# Varying a minibinder against an octanoyltransferase

The target is an octanoyltransferase from Actinomycetes: MLDVIRLGFSEPLPGGDRHREFGLPPGPVDYRAAWSLQRELHAEVVAGTRPDTLLLLEHQPVYTAGKLTRDQERPRDGAEVVDIDRGGKITWHGPQQLVGYPLVKLPIPIDVVGFVRDLERTIMAVCDAVGVRTVPVKGRSGVWVTPQDEAARKVCAIGMRVSKRATMHGFALNCANDLSWAQNVIPCGIDDAGVTSLSREAGRRIAVADVVDLAAEAMSELVAHRTGATRYDANGGHGRSIDSMERRDEEASG

The starting binder has 89 residues: MEEEFRKLLEENANIDEEELKQAIIKRMKELGVKHEKVLDNLEEYLNIFIDHFDLVDEEGEIEEDLFAALIMNLVYFYNKAMKLQKEEQ

Backbone model:
């Protein structure tokens, strides 16, 4: 049972005012405030005093630097960067980007790679439902568009952390947000990878409001599936995440 | 095999992430893993695992559940490779 909390958004949407329960102002959420809230709720999920929780929100504009970020990848204009404990490199958040933070206790044995791959599949289904075909990219996390003869472009960034069996951070799906931020940084450390949005790929505006219900429902299904997994099997193993990788490879090659 | 991989990880828990991935792949090859599909899947697994998850916490202590998960999956990759290599003989 996943508690889906819609914190704050740039445009009105149903149930999008639960920021009030946490003493937050209306609208897109300050990154540091949301990060503090994540740590608080994560501790409650770990302790068993709160159910598995999904935060859905938009942020006020911010760059964040994950643990793999190199100094030359940071904003060239000296814009403020929040250094954080998630995996990955530099990214950006702002209005009209749907951010989802699953705070989910994983069964033992922990299947962290399988969770990342299921998250990708979940977001790909959301993109498909609004007419944007996406793919995973082998060896990288995230949800991508890979046109023939062009470099892959990321439509959804994924950066996670697990501590004490529970997840933190999550996904950032570009809906109708401004993409000019990408010109200020090197988002994935290589020149041939770019960023895109659902709106850009579809050639029409696809707002957070158009996908938030789809994301909430799809994430609830992901969490129900993953938290129902057997804690132990006869092979003593984590073969489930490897099997998921093999199935995704077959799907991508189609 | 578990002890082999635990020792490898303990010796390398604080090194650069790319070096750790390469050390694991190298040790797998030294132990006799040659099956290319398994090695490819192992590399992809390691890329996702290492990019998202720290083997040590903010105090420098081992995250035992993550350590155990990685070791068990390394054993799984090893056993799968040995089985497939035997079947191809």
């Amino acid at each position: 049972m996943l508690d889906v909390i819609r914190l704050g958004f740039s445009e009105p949407l149903p149930g999008g005012d639960r920021h009030r329960e946490f003493g937050l102002p209306p609208g897109p959420v300050d990154y540091r405030a949301a990060w503090s809230l994540q740590r608080e709720l994560h501790a409650e999920v770990v302790a068993g005093t709160r159910p598995d929780t999904l935060l859905l929100l938009e942020h006020q504009p911010v760059y964040t630097a994950g643990k793999l970020t190199r100094d030359q990848e940071r904003p060239r204009d000296g814009a403020e960067v929040v250094d954080i404990d998630r995996g990955g490199k530099i990214t950006w958040h702002g209005p009209q980007q749907l951010v989802g933070y699953p705070l989910v206790k994983l069964p033992i044995p922990i299947d962290v790679v399988g969770f990342v791959r299921d998250l990708e599949r979940t977001i790909m289904a959301v993109c498909d439902a609004v007419g944007v075909r996406t793919v995973p990219v082998k060896g990288r996390s995230g949800v991508w568009v890979t046109p023939q003869d062009e470099a892959a472009r990321k439509v959804c960034a994924i950066g996670m952390r697990v501590s004490k069996r529970a997840t933190m951070h999550g996904f950032a799906l570009n809906c109708a947000n401004d993409l000019s931020w990408a010109q200020n940084v090197i988002p994935c450390g290589i020149d041939d990878a770019g960023v895109t949005s659902l709106s850009r790929e579809a050639g029409r505006r696809i707002a957070v409001a158009d996908v938030v219900d789809l994301a909430a429902e799809a994430m609830s299904e992901l969490v129900a599936h993953r938290t129902g997994a057997t804690r132990y099997d006869a092979n003593g193993g984590h073969g489930r995440s490897i099997d998921s990788m093999e199935r995704r490879d077959e799907e991508a090659s189609g | 095999m578990e002890e082999e991989f635990r020792k490898l990880l303990e010796e390398n828990a604080n090194i650069d992430e790319e070096e750790l991935k390469q050390a694991i792949i190298k040790r797998m090859k030294e132990l006799g893993v040659k099956h290319e599909k398994v090695l490819d899947n192992l590399e992809e697994y390691l890329n996702i695992f290492i990019d998202h998850f720290d083997l040590v916490d903010e105090e420098g202590e081992i995250e035992e559940d993550l350590f155990a998960a990685l070791i068990m999956n390394l054993v799984y990759f090893y056993n799968k490779a040995m089985k497939l290599q035997k079947e191809e003989q």

Structures and binding effects here are all computed predictions, not measurements.

The site centres on a hydrophobic stretch of target helix carrying Val112, Val113 and Val116, beside a loop from Lys138 to Ser141 and a strand from Ile158 to Ser163. The binder's third helix lies across it, presenting Tyr45, Ile48, Phe49 and His52. The binder loop that follows reaches target Lys67, and the fourth helix runs from target Ile110 towards Ile242 and Glu246.

Each design below is made from, and compared with, the best so far, called the incumbent. All changes are to the binder.

## D40K+Y45A+E63A+A69T

What these changes do to predicted binding is weaken it sharply, leaving no reliable placement on the target. Binder Tyr45 rests against target Val113 and Met245, whereas Asp40, Glu63 and Ala69 on the binder only graze the surface. Losing the ring is the natural suspect, though this design cannot separate the changes.

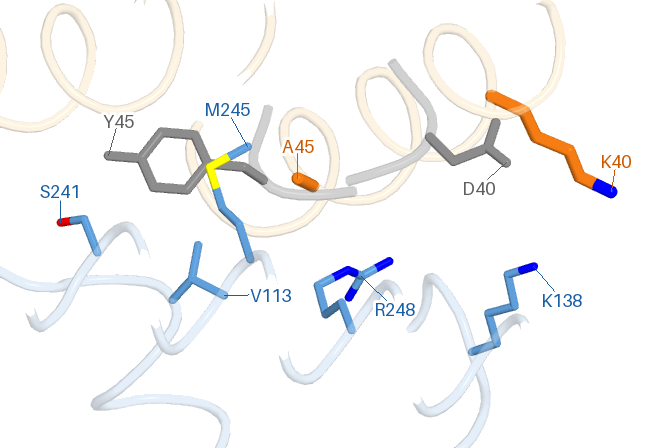
Y45A and D40K near target Val113, Lys138 and Met245, with old side chains gray, new ones orange and target residues blue. Here and below, any dashes link polar atoms that lie close in one sampled model; only those that persist from model to model count as bonds in the text.

## Y45L+D51R+D54E+N73Q

The modelled interface is much worse than the incumbent's, with no convincing bound arrangement. Besides replacing Tyr45, this design alters the binder residues that meet target Leu68, Lys67 and His238. Arginine at 51 also brings positive charge towards a site rich in lysine and arginine. Any of these could contribute.

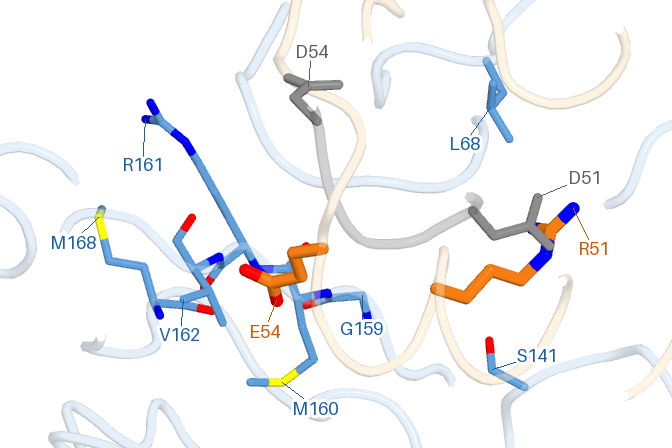
D54E and D51R, overlaid on the incumbent's pose, near target Leu68, Ser141 and Arg161.

## D65E

With D65E, predicted binding holds about steady. Binder Asp65 touches target Ile110, and the longer glutamate also reaches Ile108 and Arg165. Elsewhere, binder Asn73 loses contact with target His238. The extra reach brings no clear net benefit, so Asp65 stays.

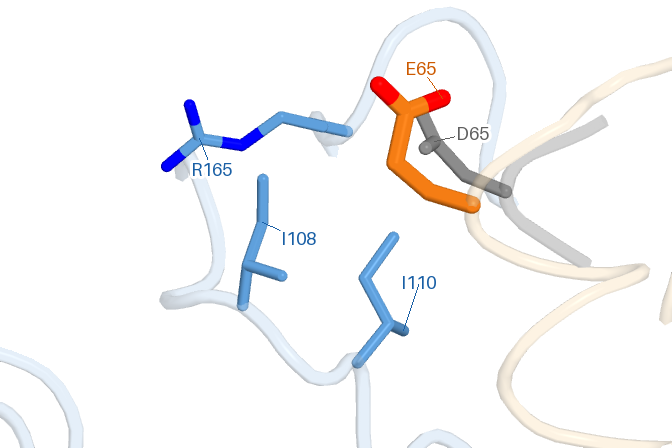
D65E beside target Ile108, Ile110 and Arg165.

## I48A

I48A weakens predicted binding drastically. Binder Ile48 sits mid-interface, between Val113, Val116 and Arg117 on the target helix and Arg140 and Ser141 on the adjacent loop. With alanine, the binder has no dependable pose, probably because a methyl group cannot fill that space.

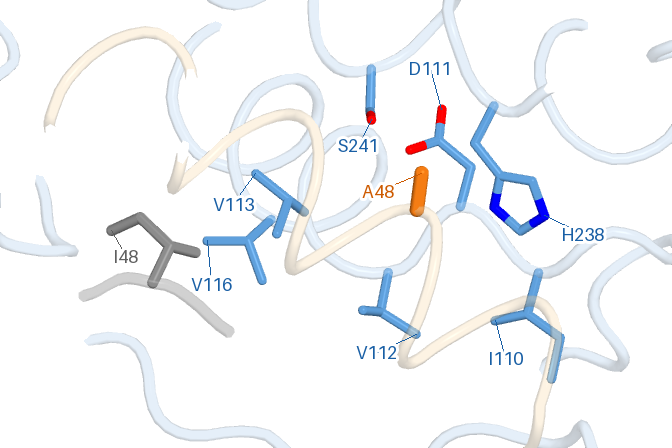
I48A, overlaid on the incumbent's pose, with target Val112, Val113 and Val116.

## Y45V

The computed interface for Y45V falls far below the incumbent's, and the binder's position becomes uncertain. Valine is hydrophobic, but presumably too short to span target Val113 and Met245 as the tyrosine does. Replacing Tyr45 alone is thus enough for a large loss, which may account for the earlier combinations.

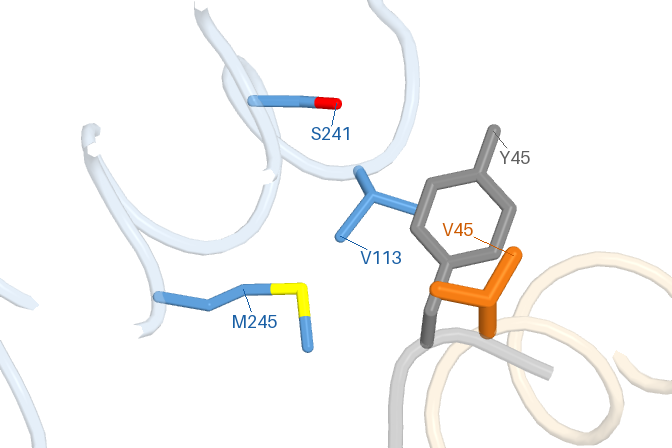
Y45V, overlaid on the incumbent's pose, with target Val113, Ser241 and Met245.

## F49L

With F49L, expected binding deteriorates severely. Binder Phe49 covers target Val112 and Val113, and the leucine variant yields no trustworthy complex. The swap looks conservative, but these valines seem to need the broad face of a ring.

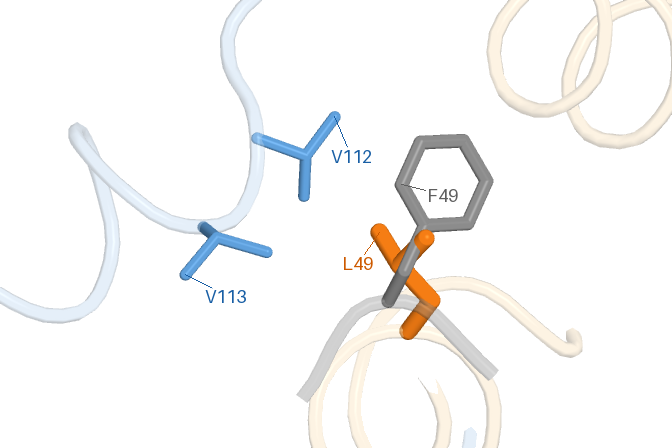
F49L beside target Val112 and Val113.

## I48P

What I48P does to predicted binding is weaken it greatly, with no settled pose. Proline gives up the isoleucine's fit between target helix and loop. It also lacks the backbone NH that a helix uses for hydrogen bonding, so it may distort the binder's third helix.

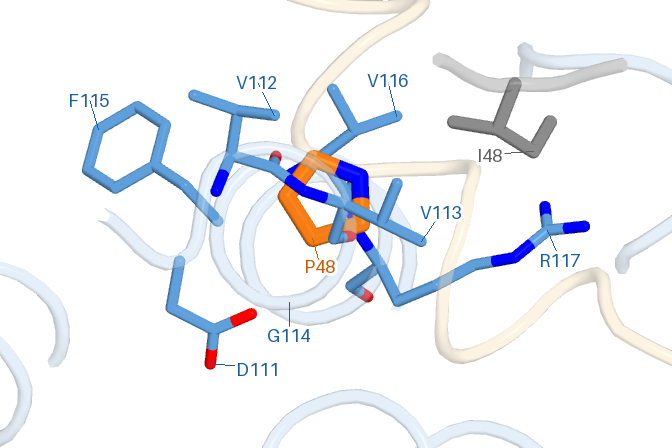
I48P, overlaid on the incumbent's pose, along the target segment from Asp111 to Arg117.

## D51E

The modelled interface for D51E is better than the incumbent's. Binder Asp51 leans on target Leu68, while glutamate instead hydrogen bonds to target Ser141. Binder Asp65 also gains contact with target Ile108 and Arg165. Since the charge is unchanged, the benefit plausibly comes from a longer side chain reaching further into the site. D51E is carried forward.

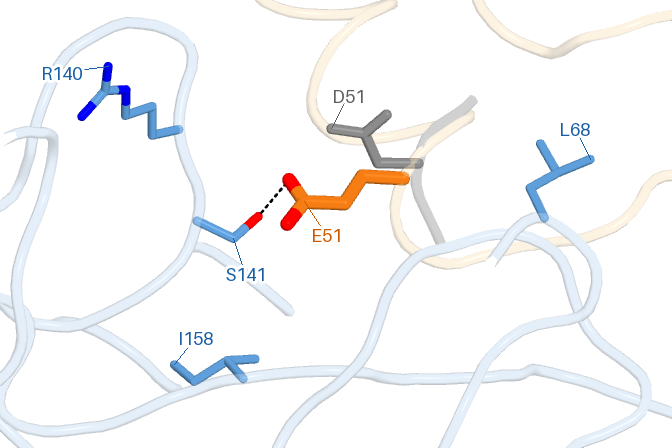
D51E among target Leu68, Arg140, Ser141 and Ile158.

## Y76S

With Y76S, predicted binding stays roughly level. Tyr76, on the binder's fourth helix, touches target Gly239 and hydrogen bonds to Asp243, whereas serine makes no lasting contact. Those interactions apparently add little here. The incumbent keeps its tyrosine.

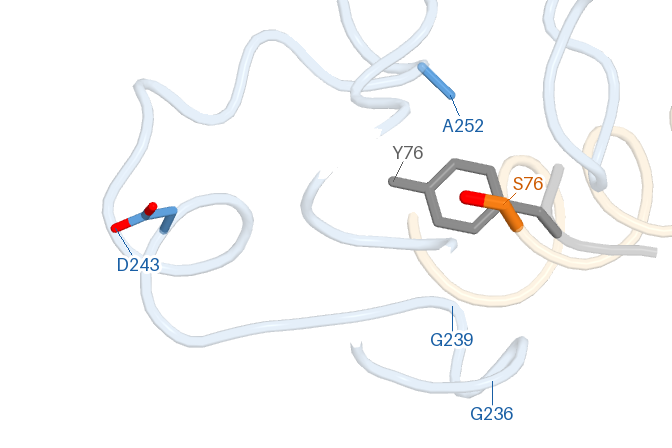
Y76S near target Gly239 and Asp243.

## N47D+I48P+F49E+A69R

This set weakens computed binding so much that no credible complex emerges. I48P has already done comparable damage alone. F49E additionally puts a charge against target Val112 and Val113. Any effect of changing binder Asn47, beside target Gly139, or binder Ala69, beside target Ile110, is masked.

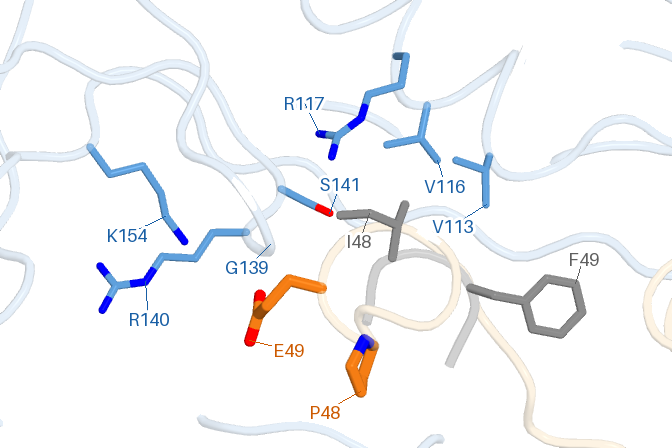
I48P and F49E, overlaid on the incumbent's pose, near target Val113, Val116 and Ser141.

## Y45L+I48Y+H52E+M72Q

The predicted interface is far poorer than the incumbent's, and the binder cannot be placed reliably. Binder His52 nestles against target Val116 and the Ile158 to Met160 strand, hydrogen bonding to Ser141 and the Met160 backbone. Glutamate is unlikely to reproduce that fit. However, binder Tyr45 and Ile48 are replaced too, as is Met72 beside target Pro109, so the histidine's share is unknown.

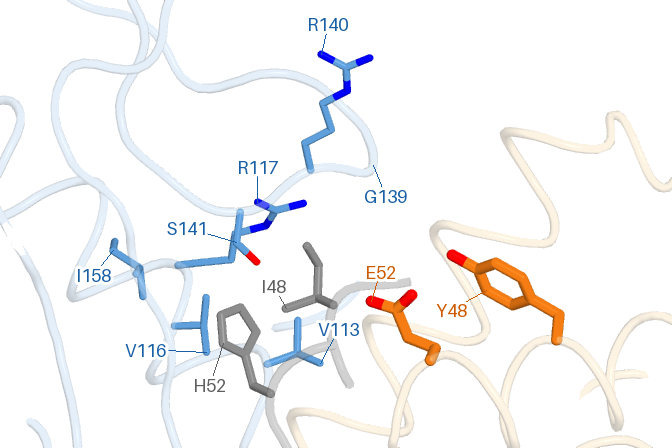
H52E and I48Y, overlaid on the incumbent's pose, near target Val116, Ser141 and Ile158.

## F77W

With F77W, expected binding is essentially unchanged. Binder Phe77 touches target Ile242, but the larger tryptophan finds no consistent partner, and binder Asn47 slips away from target Gly139. Neither contact appears decisive, and Phe77 stays.

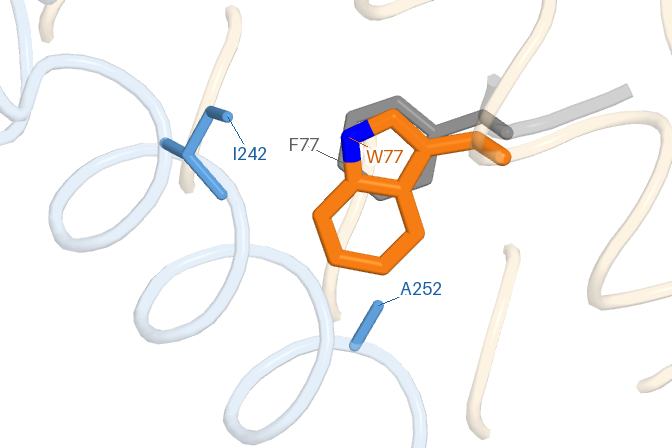
F77W with target Ile242 and Ala252.

## N73D

What N73D does to predicted binding is strengthen it. Binder Asn73 only brushes target His238 and Ile242. Aspartate, similar in size but negatively charged, forms a salt bridge with target Arg240 and settles against Ile242. Binder Met72 now meets that arginine as well. The charge pair probably helps seat the fourth helix, and N73D joins D51E in the incumbent.

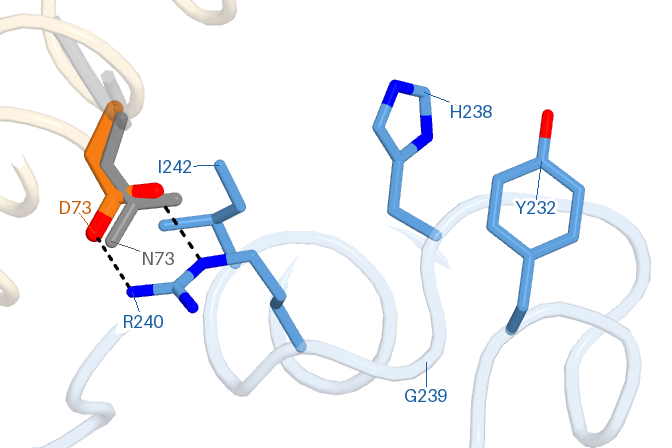
N73D near target His238, Arg240 and Ile242.

## E44D+D65E+A69S+F77D

The modelled interface is worse than the incumbent's. Shortening binder Glu44 keeps its salt bridge to target Lys138 but gives up Arg117 and Met245. Binder Asp77 loses the phenylalanine's contact with target Ile242. Binder Tyr45 and Tyr76 also leave that residue, and Tyr76 loses its hydrogen bond to target Asp243.

Binder Glu65 keeps the same partners, and new hydrogen bonds from binder Ser69 to the target Ile110 backbone and from binder Asn41 to target Lys138 do not compensate. Uncovering target Ile242 is a plausible cause, but no change is isolated, and none is kept.

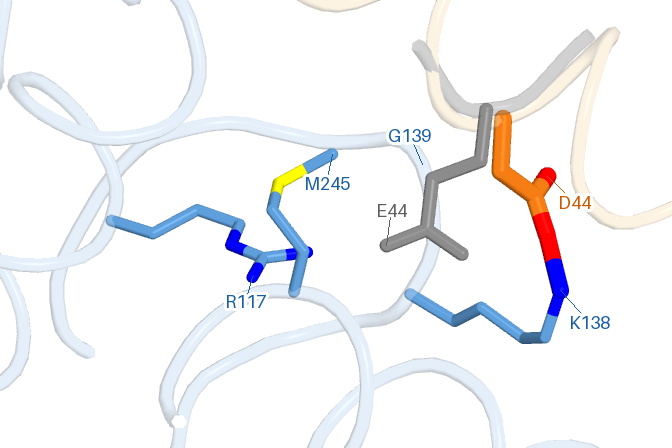
E44D among target Arg117, Lys138, Gly139 and Met245.

## I48E+E63L+A69W+M72L

Here computed binding deteriorates steeply, leaving no well-defined pose. Glutamate at 48 would bury a charge beside target Val113 and Val116. Leucine at 63 cannot make the glutamate's hydrogen bonds to target Ser163 and the Lys164 backbone, and tryptophan at 69 may crowd target Ile110. M72L, beside target Pro109 and Arg240, looks milder, but the effects cannot be separated.

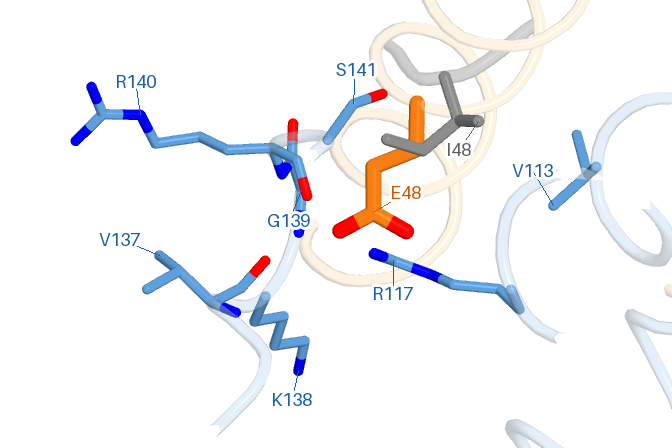
I48E, overlaid on the incumbent's pose, near target Val113, Arg117 and Arg140.

## E44A+I50L+F53V+D54N

The predicted interface is far better than the incumbent's. In the binder loop, Phe53 hardly reaches target Lys67, while valine fits against target Val112 and Val162, with backbone hydrogen bonds to Lys67 and Arg161. Binder Asn54 hydrogen bonds to those same basic residues, replacing the aspartate's salt bridges. Binder Leu50 preserves a backbone hydrogen bond to target Lys67.

Binder Ala44 gives up salt bridges to target Arg117 and Lys138, though it still touches the lysine. Meanwhile, binder Asn41 engages target Lys138 and Glu246, and binder Glu51 meets target Gly87. A better-seated loop is an appealing explanation, but the credit belongs to the whole set, which is carried forward.

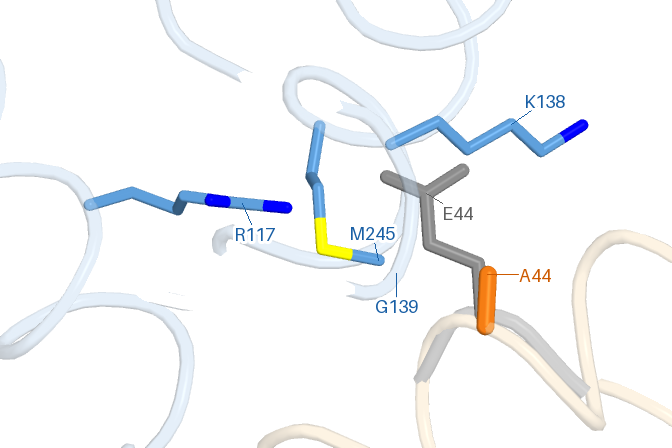
E44A with target Arg117, Lys138, Gly139 and Met245.

## E51Y

With E51Y, expected binding holds about steady. Tyrosine keeps contact with target Gly88 but loses Gly87 and the Ser141 hydrogen bond. The salt bridge from binder Glu17 to target Lys67 also goes. This suggests that reach matters more at position 51 than that particular hydrogen bond. Glu51 stays.

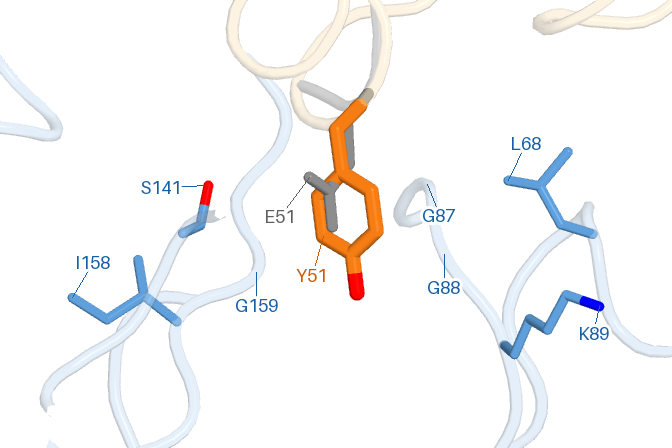
E51Y near target Gly87, Gly88 and Ser141.

## The resulting design

The best design overall carries E44A+I50L+D51E+F53V+D54N+N73D. It is predicted to bind far better than the start, with a confidently modelled interface.

Its sequence is: MEEEFRKLLEENANIDEEELKQAIIKRMKELGVKHEKVLDNLEAYLNIFLEHVNLVDEEGEIEEDLFAALIMDLVYFYNKAMKLQKEEQ

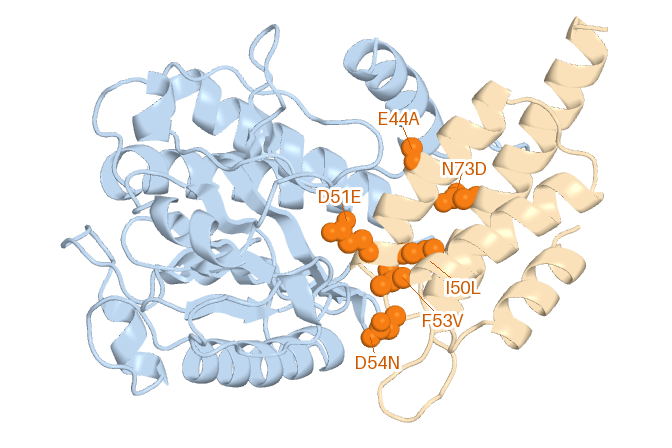
The whole complex, with the target pale blue, the binder pale orange and side chains that differ from the start as orange spheres.

## What this target wants

The predictions favor a closely fitted hydrophobic core on the binder's third helix: aromatic Tyr45 and Phe49 and branched Ile48, together covering target Val112, Val113 and Val116. Binder His52 adds packing and hydrogen bonds along the target strand and looks worth keeping, although it is never changed alone.

Around that core, they favor a side chain longer than aspartate at binder position 51, where glutamate and tyrosine fare alike, and aspartate at 73 facing target Arg240. They also favor compact Val53 and neutral, polar Asn54 in the binder loop, supported only as a set with Ala44 and Leu50. Binder positions 65, 76 and 77 tolerate the single changes tried, without benefit.

The predictions argue against shrinking the side chains at 45, 48 or 49, and against proline at 48. Less directly, the combined changes suggest keeping charge out of that core and keeping target Ile242 covered.